Minibinder design against a PadR family transcriptional regulator

The target was a PadR family transcriptional regulator from the Terrabacteria group.

Target sequence: MTTKILKLTPLTEATYYTLLALNEPLHGYGIIKKVEEMTSGRLILAAGTLYGVLTSLQKYQLIELDHEEEDNKKKKVYRITPLGRDLLDYELRRLEEMVANGKRGVSK

Starting binder sequence: QREESREEIYDGFDEFLGEMMDRRERRRRRRRRGRGPPSASPLDDAADAADDAEFQAAAAVFDALLSA

A model of the two together, with the target as the first chain:
């Protein structure tokens, strides 16, 4: 089922936003730019961090190669898989629970 | 100038990243199919670790150039 990918949770912010960014096909630098944009400049992924995230996501088949850009040799474009979307959905539910509980605890 | 240098840095990053990702994926697929030696996993793990170290060394330089 999905027991193997549950070992990846809870996701780091780097992993979460990288996977989320790949809802559209992106190359490596494009991912860095997209994550920076989504977080309004708060999260700027270092090259080494992105490499570690991408190799792990690929290992678990949460992302896949989408295509290689014809005009930019060896630039590879990646995208999220259906399994990767399932993991995002699971993590989102976990975060929603944390937010809901936090709001109840703070508002007392 | 600086803008041209940054584009070259970005292209180099994407090329290197793609090569390392491709090597790792090809080793993974070969291992799953079992066409190589049945006990090749330790050698593949060492190759993955060497590639990871190579990338991380380059990544430090790459990150410094991009942040300049």

All structures and rankings here were computed predictions, and none was checked by experiment.

1. The first step made the replacements Q1S+E25L+S41D in the starting binder. Gln1 and Ser41 lay in loops without lasting target contact, while Glu25, in helix 1, rested against the target's Gln58. The variant ranked about the same, so the start remained the working design. Leu25 only grazed Gln58, both loop positions stayed free, and binder Arg28 settled against target Lys59, possibly offsetting the looser contact.

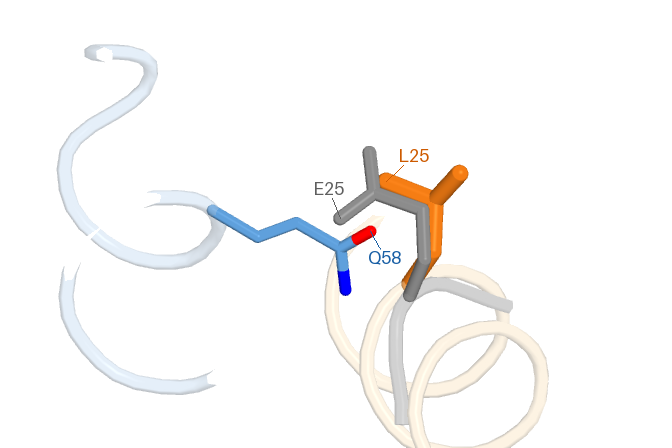
E25L beside target Gln58, with the old side chain in gray, the new one in orange and the target in blue. The close-ups each come from a single predicted structure, whose polar contacts are dashed; only those that persist from model to model count as bonds in the text.

2. D14E lengthened a helix 1 aspartate that hydrogen-bonded to the target's His27 and to the backbone of Gly28 and Tyr29, and also touched its Lys75. Predicted affinity was lower, and Asp14 stayed. Glu14 could not be placed reliably, so its contacts offered no explanation.

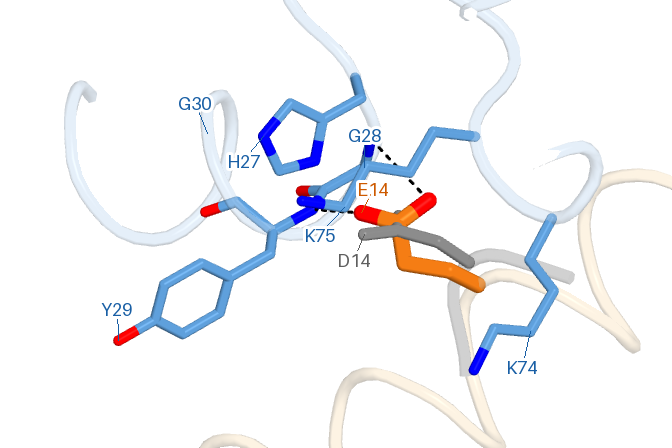
D14E with target His27, Gly28, Tyr29 and Lys75.

3. In helix 2, D52M replaced an aspartate that lay against target Tyr51 and hydrogen-bonded to it. This ranked worse and was dropped. Met52 still touched the tyrosine but made no hydrogen bond, and bonds from binder Met21 and Gln56 to the target also disappeared. Tyr51 probably favored a polar partner on this side.

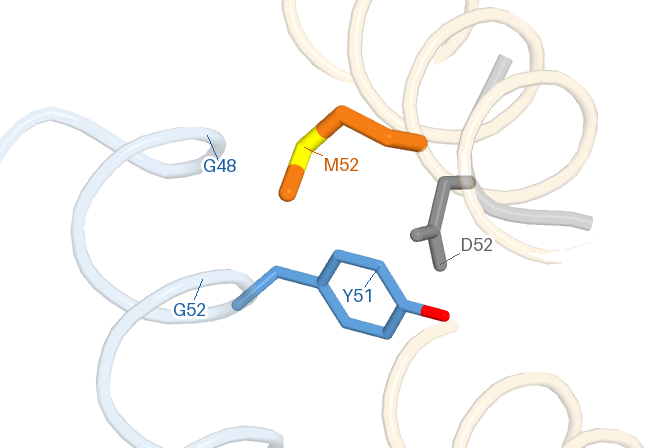
D52M with target Gly48, Tyr51 and Gly52.

4. R28N+Q56R+D63S altered both helices. Arg28 had brushed target Lys59 and Gln61, Gln56 had hydrogen-bonded to the backbone of target Gly48, and Asp63 had touched target Ala46 and Ala47, bonding to the latter's backbone. The combination ranked far better and became the working design. Asn28 sat against Lys59, while Arg56 and Ser63 had no persistent contact. Elsewhere, binder Glu15 and Arg24 gained hydrogen bonds to target Asn72 and Tyr51, respectively, and binder Asp14 fitted against target Gly28. Helix 1 may have seated better, but this step could not credit any single replacement.

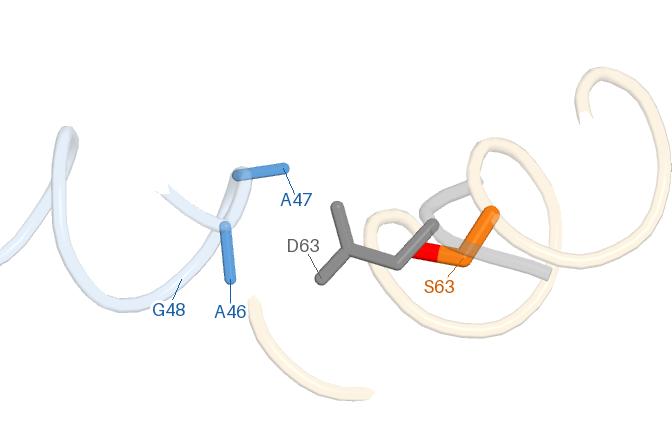
D63S with target Ala46, Ala47 and Gly48.

5. D14Y put an aromatic ring in place of the aspartate bonded to target His27 and the Gly28 and Tyr29 backbone. Predicted affinity was far lower, and the replacement was discarded. Tyr14 touched target Gly28, Tyr29 and Ile32 without any of those hydrogen bonds, while binder Phe13 lost contact with Gly28 and Ile32. The ring probably both removed a polar anchor and crowded its neighbor.

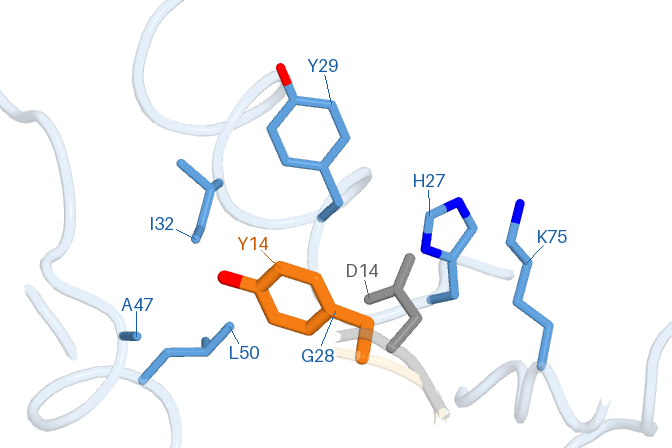
D14Y with target His27, Gly28, Tyr29 and Ile32.

6. R32I changed an arginine late in helix 1 that hydrogen-bonded to the backbone of target Gln58 and Lys59 and lay along Gln61. The result ranked far worse, so Arg32 was retained. Ile32 had no stable contact, and binder Phe13 and Asp52 parted from target Ile32 and Tyr51, respectively. Arginine can reach backbone carbonyls and donate hydrogen bonds to them, and losing that tether may have loosened the wider interface.

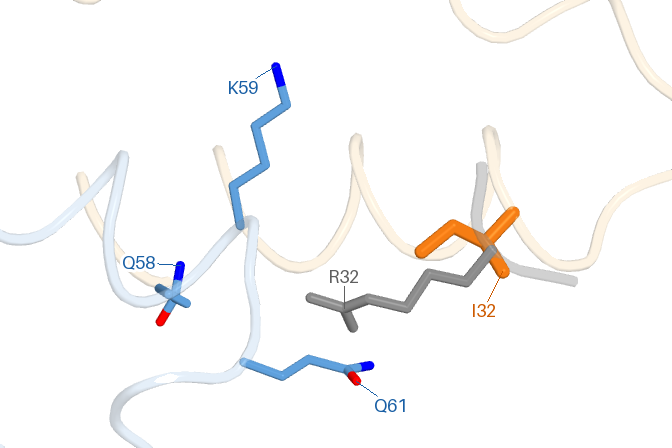
R32I with target Gln58, Lys59 and Gln61.

7. Y10I exchanged a helix 1 tyrosine that leaned on target Tyr29 and hydrogen-bonded to it. Predicted affinity was higher, and the replacement was carried forward. Ile10 kept the nonpolar contact, while Tyr29 gained a hydrogen bond from binder Arg6 and a contact with binder Phe13. The smaller side chain seemingly let its neighbors gather around the target ring.

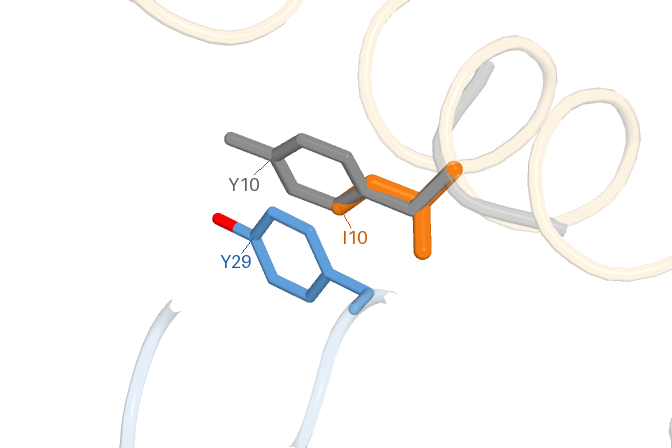
Y10I with target Tyr29.

8. M21L involved a methionine in the middle of helix 1, nestled among target Leu54, Thr55, Gln58 and Tyr78, with a backbone hydrogen bond to Gln58. The ranking was essentially unchanged, and Met21 stayed. Leu21 preserved these interactions except the packing against Gln58, and binder Glu15 lost its packing against target Asn72. The patch appeared to accept either hydrophobic side chain.

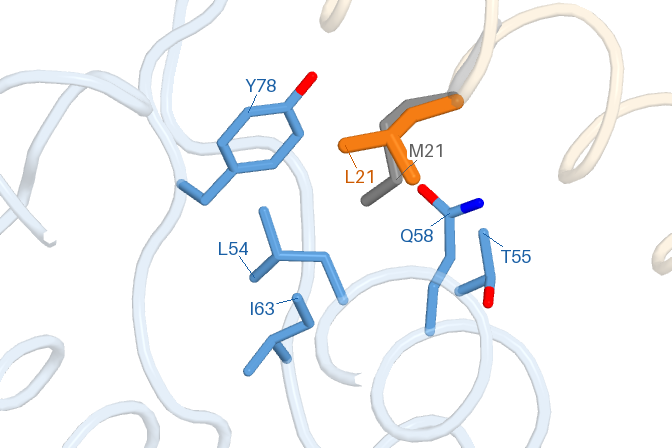
M21L with target Leu54, Thr55, Gln58 and Tyr78.

9. F13Y+D22H+E25L fell entirely in helix 1. Phe13 had sat among target Gly28, Tyr29, Ile32, Ala47 and Leu50, Asp22 had formed a salt bridge with target Lys76, and Glu25 had touched target Gln58. The set ranked far worse and was rejected. Tyr13 bonded to the Ala47 backbone but left Tyr29, His22 made no lasting contact, and Leu25 still met Gln58. Binder Glu15 and Arg32 also lost hydrogen bonding. A hydroxyl in a largely nonpolar pocket or the missing salt bridge could have been responsible, but neither was tested alone.

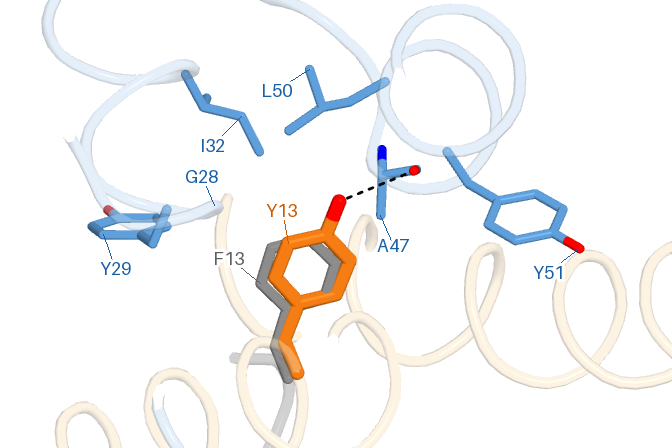
F13Y with target Gly28, Tyr29, Ile32, Ala47 and Leu50.

10. S63D returned the starting residue to a helix 2 position where serine only skimmed target Ala46 and Ala47. It ranked better and entered the working design. Asp63 again fitted against both alanines and hydrogen-bonded to the Ala47 backbone, probably because a carboxylate suits an exposed amide at the start of a helix. This suggested that the gain in step 4 had come from R28N, Q56R or both.

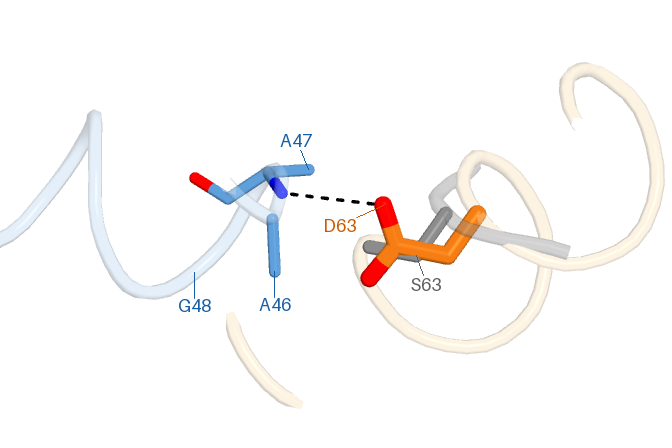
S63D with target Ala46, Ala47 and Gly48.

11. The next step was E15H+E25D+F62L. In helix 1, Glu15 had grazed target Asn72 and Lys74 and Glu25 had rested on target Gln58; in helix 2, Phe62 had brushed target Ala47. Predicted affinity fell, and none was kept. His15 and Leu62 remained marginal and Asp25 still touched Gln58, but binder Arg32 lost its bond to the Gln58 backbone. That loss may have mattered, though its source was unclear.

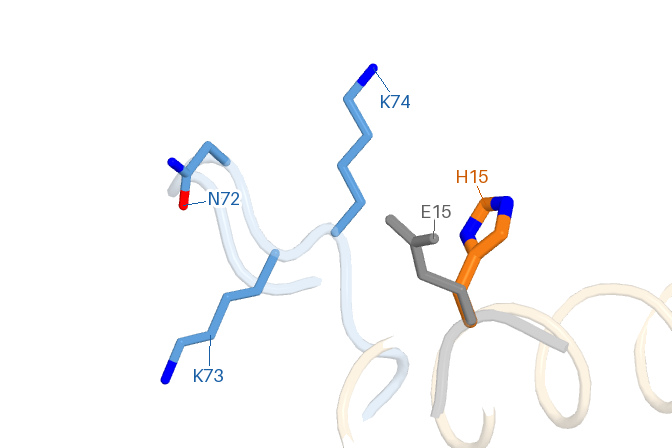
E15H with target Asn72, Lys73 and Lys74.

12. D14E+M21L+N28L changed the aspartate anchored at target His27 through Tyr29, the methionine beside target Leu54 and Tyr78, and the asparagine against target Lys59. The variant ranked worse and was set aside. Glu14 reproduced the aspartate's hydrogen bonds, Leu21 kept most contacts, and Leu28 only skimmed target Gln58 and Lys59. The salt bridge from binder Asp22 to target Lys76 vanished. Since M21L alone had been neutral, the longer Glu14 or the loss of Asn28 was the likelier cause.

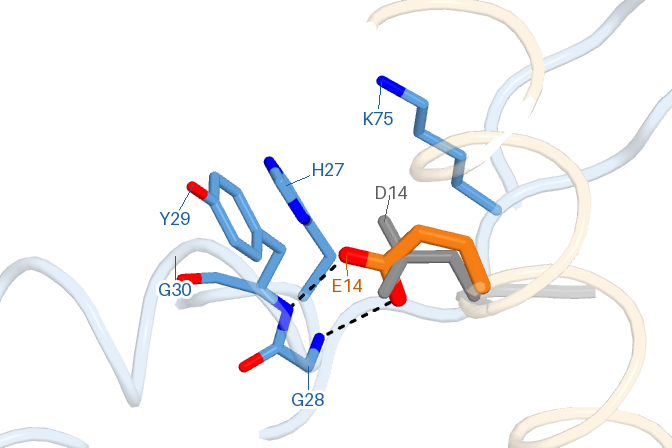
D14E with target His27, Gly28, Tyr29, Gly30 and Lys75.

13. E25T placed a short, branched residue where glutamate lay against target Gln58. Predicted affinity was lower, so Glu25 remained. Thr25 gained a hydrogen bond to Gln58, but binder Arg32 lost its bond to that residue's backbone and binder Asn28 left target Lys59. The new bond apparently did not make up for the disturbance farther along the helix.

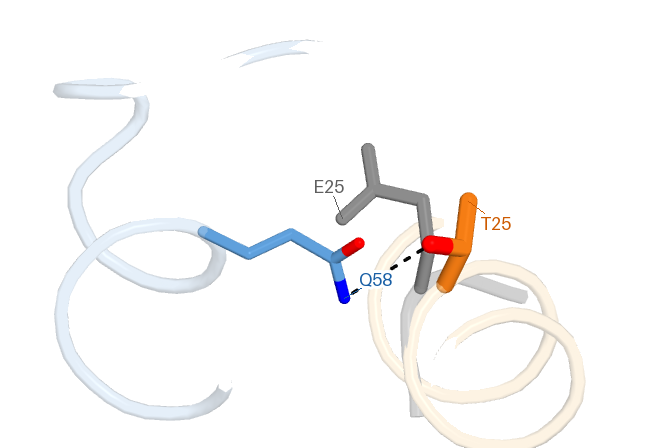
E25T with target Gln58.

14. R32F substituted a ring for the arginine that bonded to the backbone of target Gln58 and Lys59 and touched Gln61. It ranked worse and was not adopted. Phe32 found no steady partner, and binder Asn28 lost contact with Lys59. As with isoleucine, the likely problem was a side chain unable to donate hydrogen bonds.

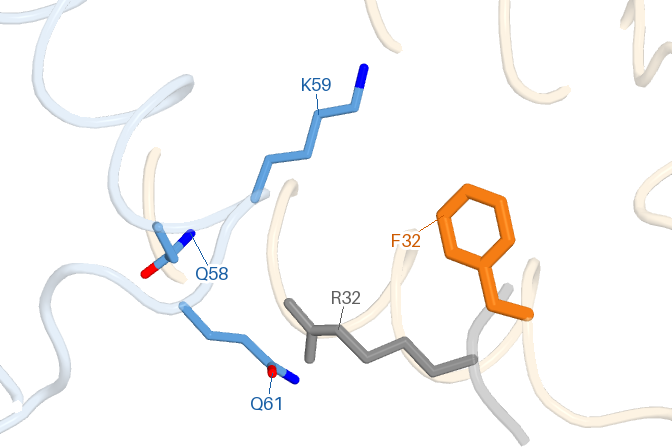
R32F with target Gln58, Lys59 and Gln61.

15. M21L was tried alone again, now with binder Asp63 present, at the methionine touching target Leu54, Thr55, Gln58 and Tyr78. Predicted affinity held about level, and the working design kept Met21. Leu21 made the same contacts as in step 8. Binder Asp22 lost its salt bridge to target Lys76 and binder Asn28 left target Lys59, which suggested that neither contact was essential.

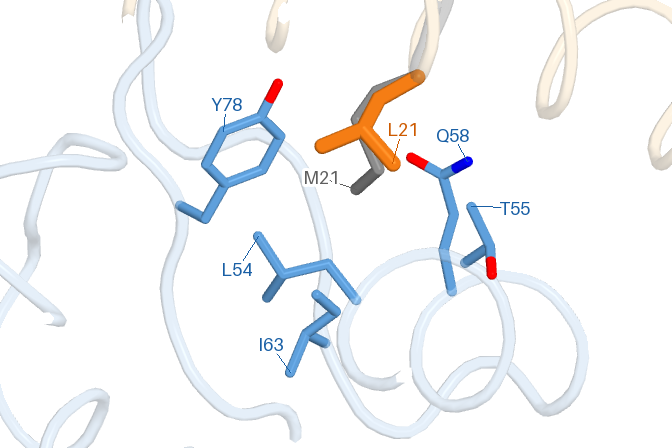
M21L with target Leu54, Thr55, Gln58, Ile63 and Tyr78.

16. D11Y+M21L+F55I joined that same leucine to a further replacement in each helix. Asp11 had only grazed target Lys75, whereas Phe55 had covered target Ala47, Gly48 and Tyr51. This ranked far worse and was dropped. Tyr11 met target Asn72, Leu21 added Tyr51 to its usual partners, and Ile55 reached only Tyr51. Binder Arg32 lost its bonds to the target backbone, and binder Asp52 its packing against Tyr51. Losing the broad Phe55 ring was a plausible cause, though its effect could not be separated from that of Tyr11.

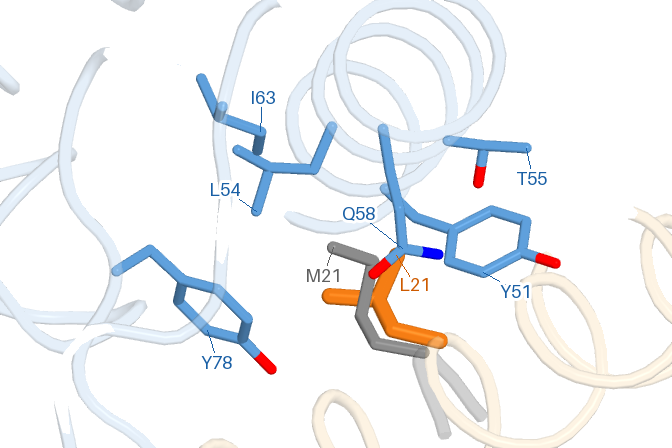
M21L with target Tyr51, Leu54, Thr55, Gln58 and Tyr78.

17. I10V+D52G+F62Y replaced the isoleucine on target Tyr29, the aspartate bonded to target Tyr51 and the phenylalanine near target Ala47. Predicted affinity was lower, leaving the working design as it was. Val10 still met Tyr29, Gly52 scarcely reached Tyr51, Tyr62 had no lasting contact, and binder Asn28 slipped from target Lys59. The lost Tyr51 bond echoed step 3, and glycine may also have destabilized helix 2, but no replacement was isolated.

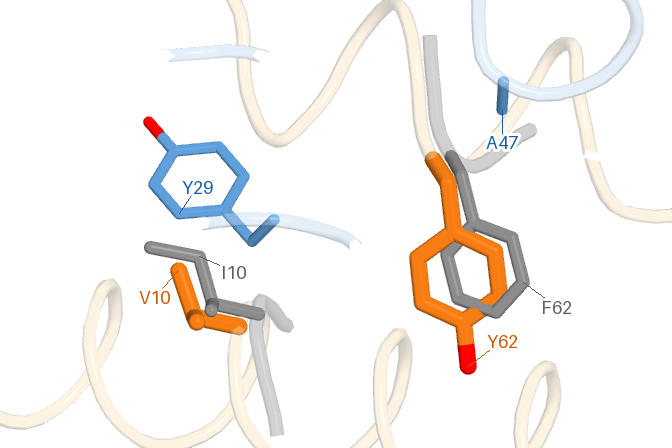
I10V and F62Y with target Tyr29 and Ala47.

The best design overall came from step 10. It differed from the start by Y10I+R28N+Q56R, ranked far better than the start, and had a confidently predicted interface.

Final binder sequence: QREESREEIIDGFDEFLGEMMDRRERRNRRRRRGRGPPSASPLDDAADAADDAEFRAAAAVFDALLSA

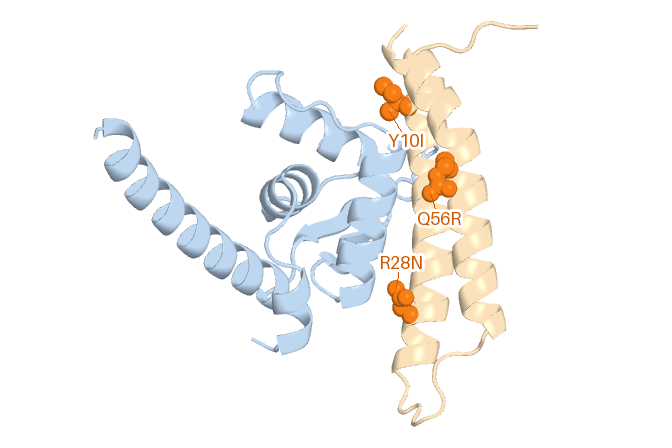
The final complex, with the target in pale blue, the binder in pale orange and side chains that differ from the start as orange spheres.

The predictions favored a binder whose helix 1 held a hydrophobic core secured by polar anchors. Binder Ile10 suited target Tyr29 better than tyrosine did, Phe13 filled the pocket around target Ile32 and Leu50, and Leu17 and Met20, never varied, covered target Tyr51. Position 21 accepted methionine or leucine. The anchors were the short carboxylate of Asp14, at target His27 through Tyr29, and the long hydrogen-bond donor Arg32, at the backbone of target Gln58 and Lys59.

On helix 2, the favored arrangement had Asp52 bonded to target Tyr51, the Phe55 ring beside it, and Asp63 on the backbone of target Ala47. Binder Asn28 and Arg56 were supported only jointly, and the case for keeping Phe13 and Phe55 rested on combined replacements. The predictions argued against enlarging Asp14, putting threonine at position 25 or serine at 63, and trading the hydrogen bonds at positions 32 and 52 for nonpolar side chains.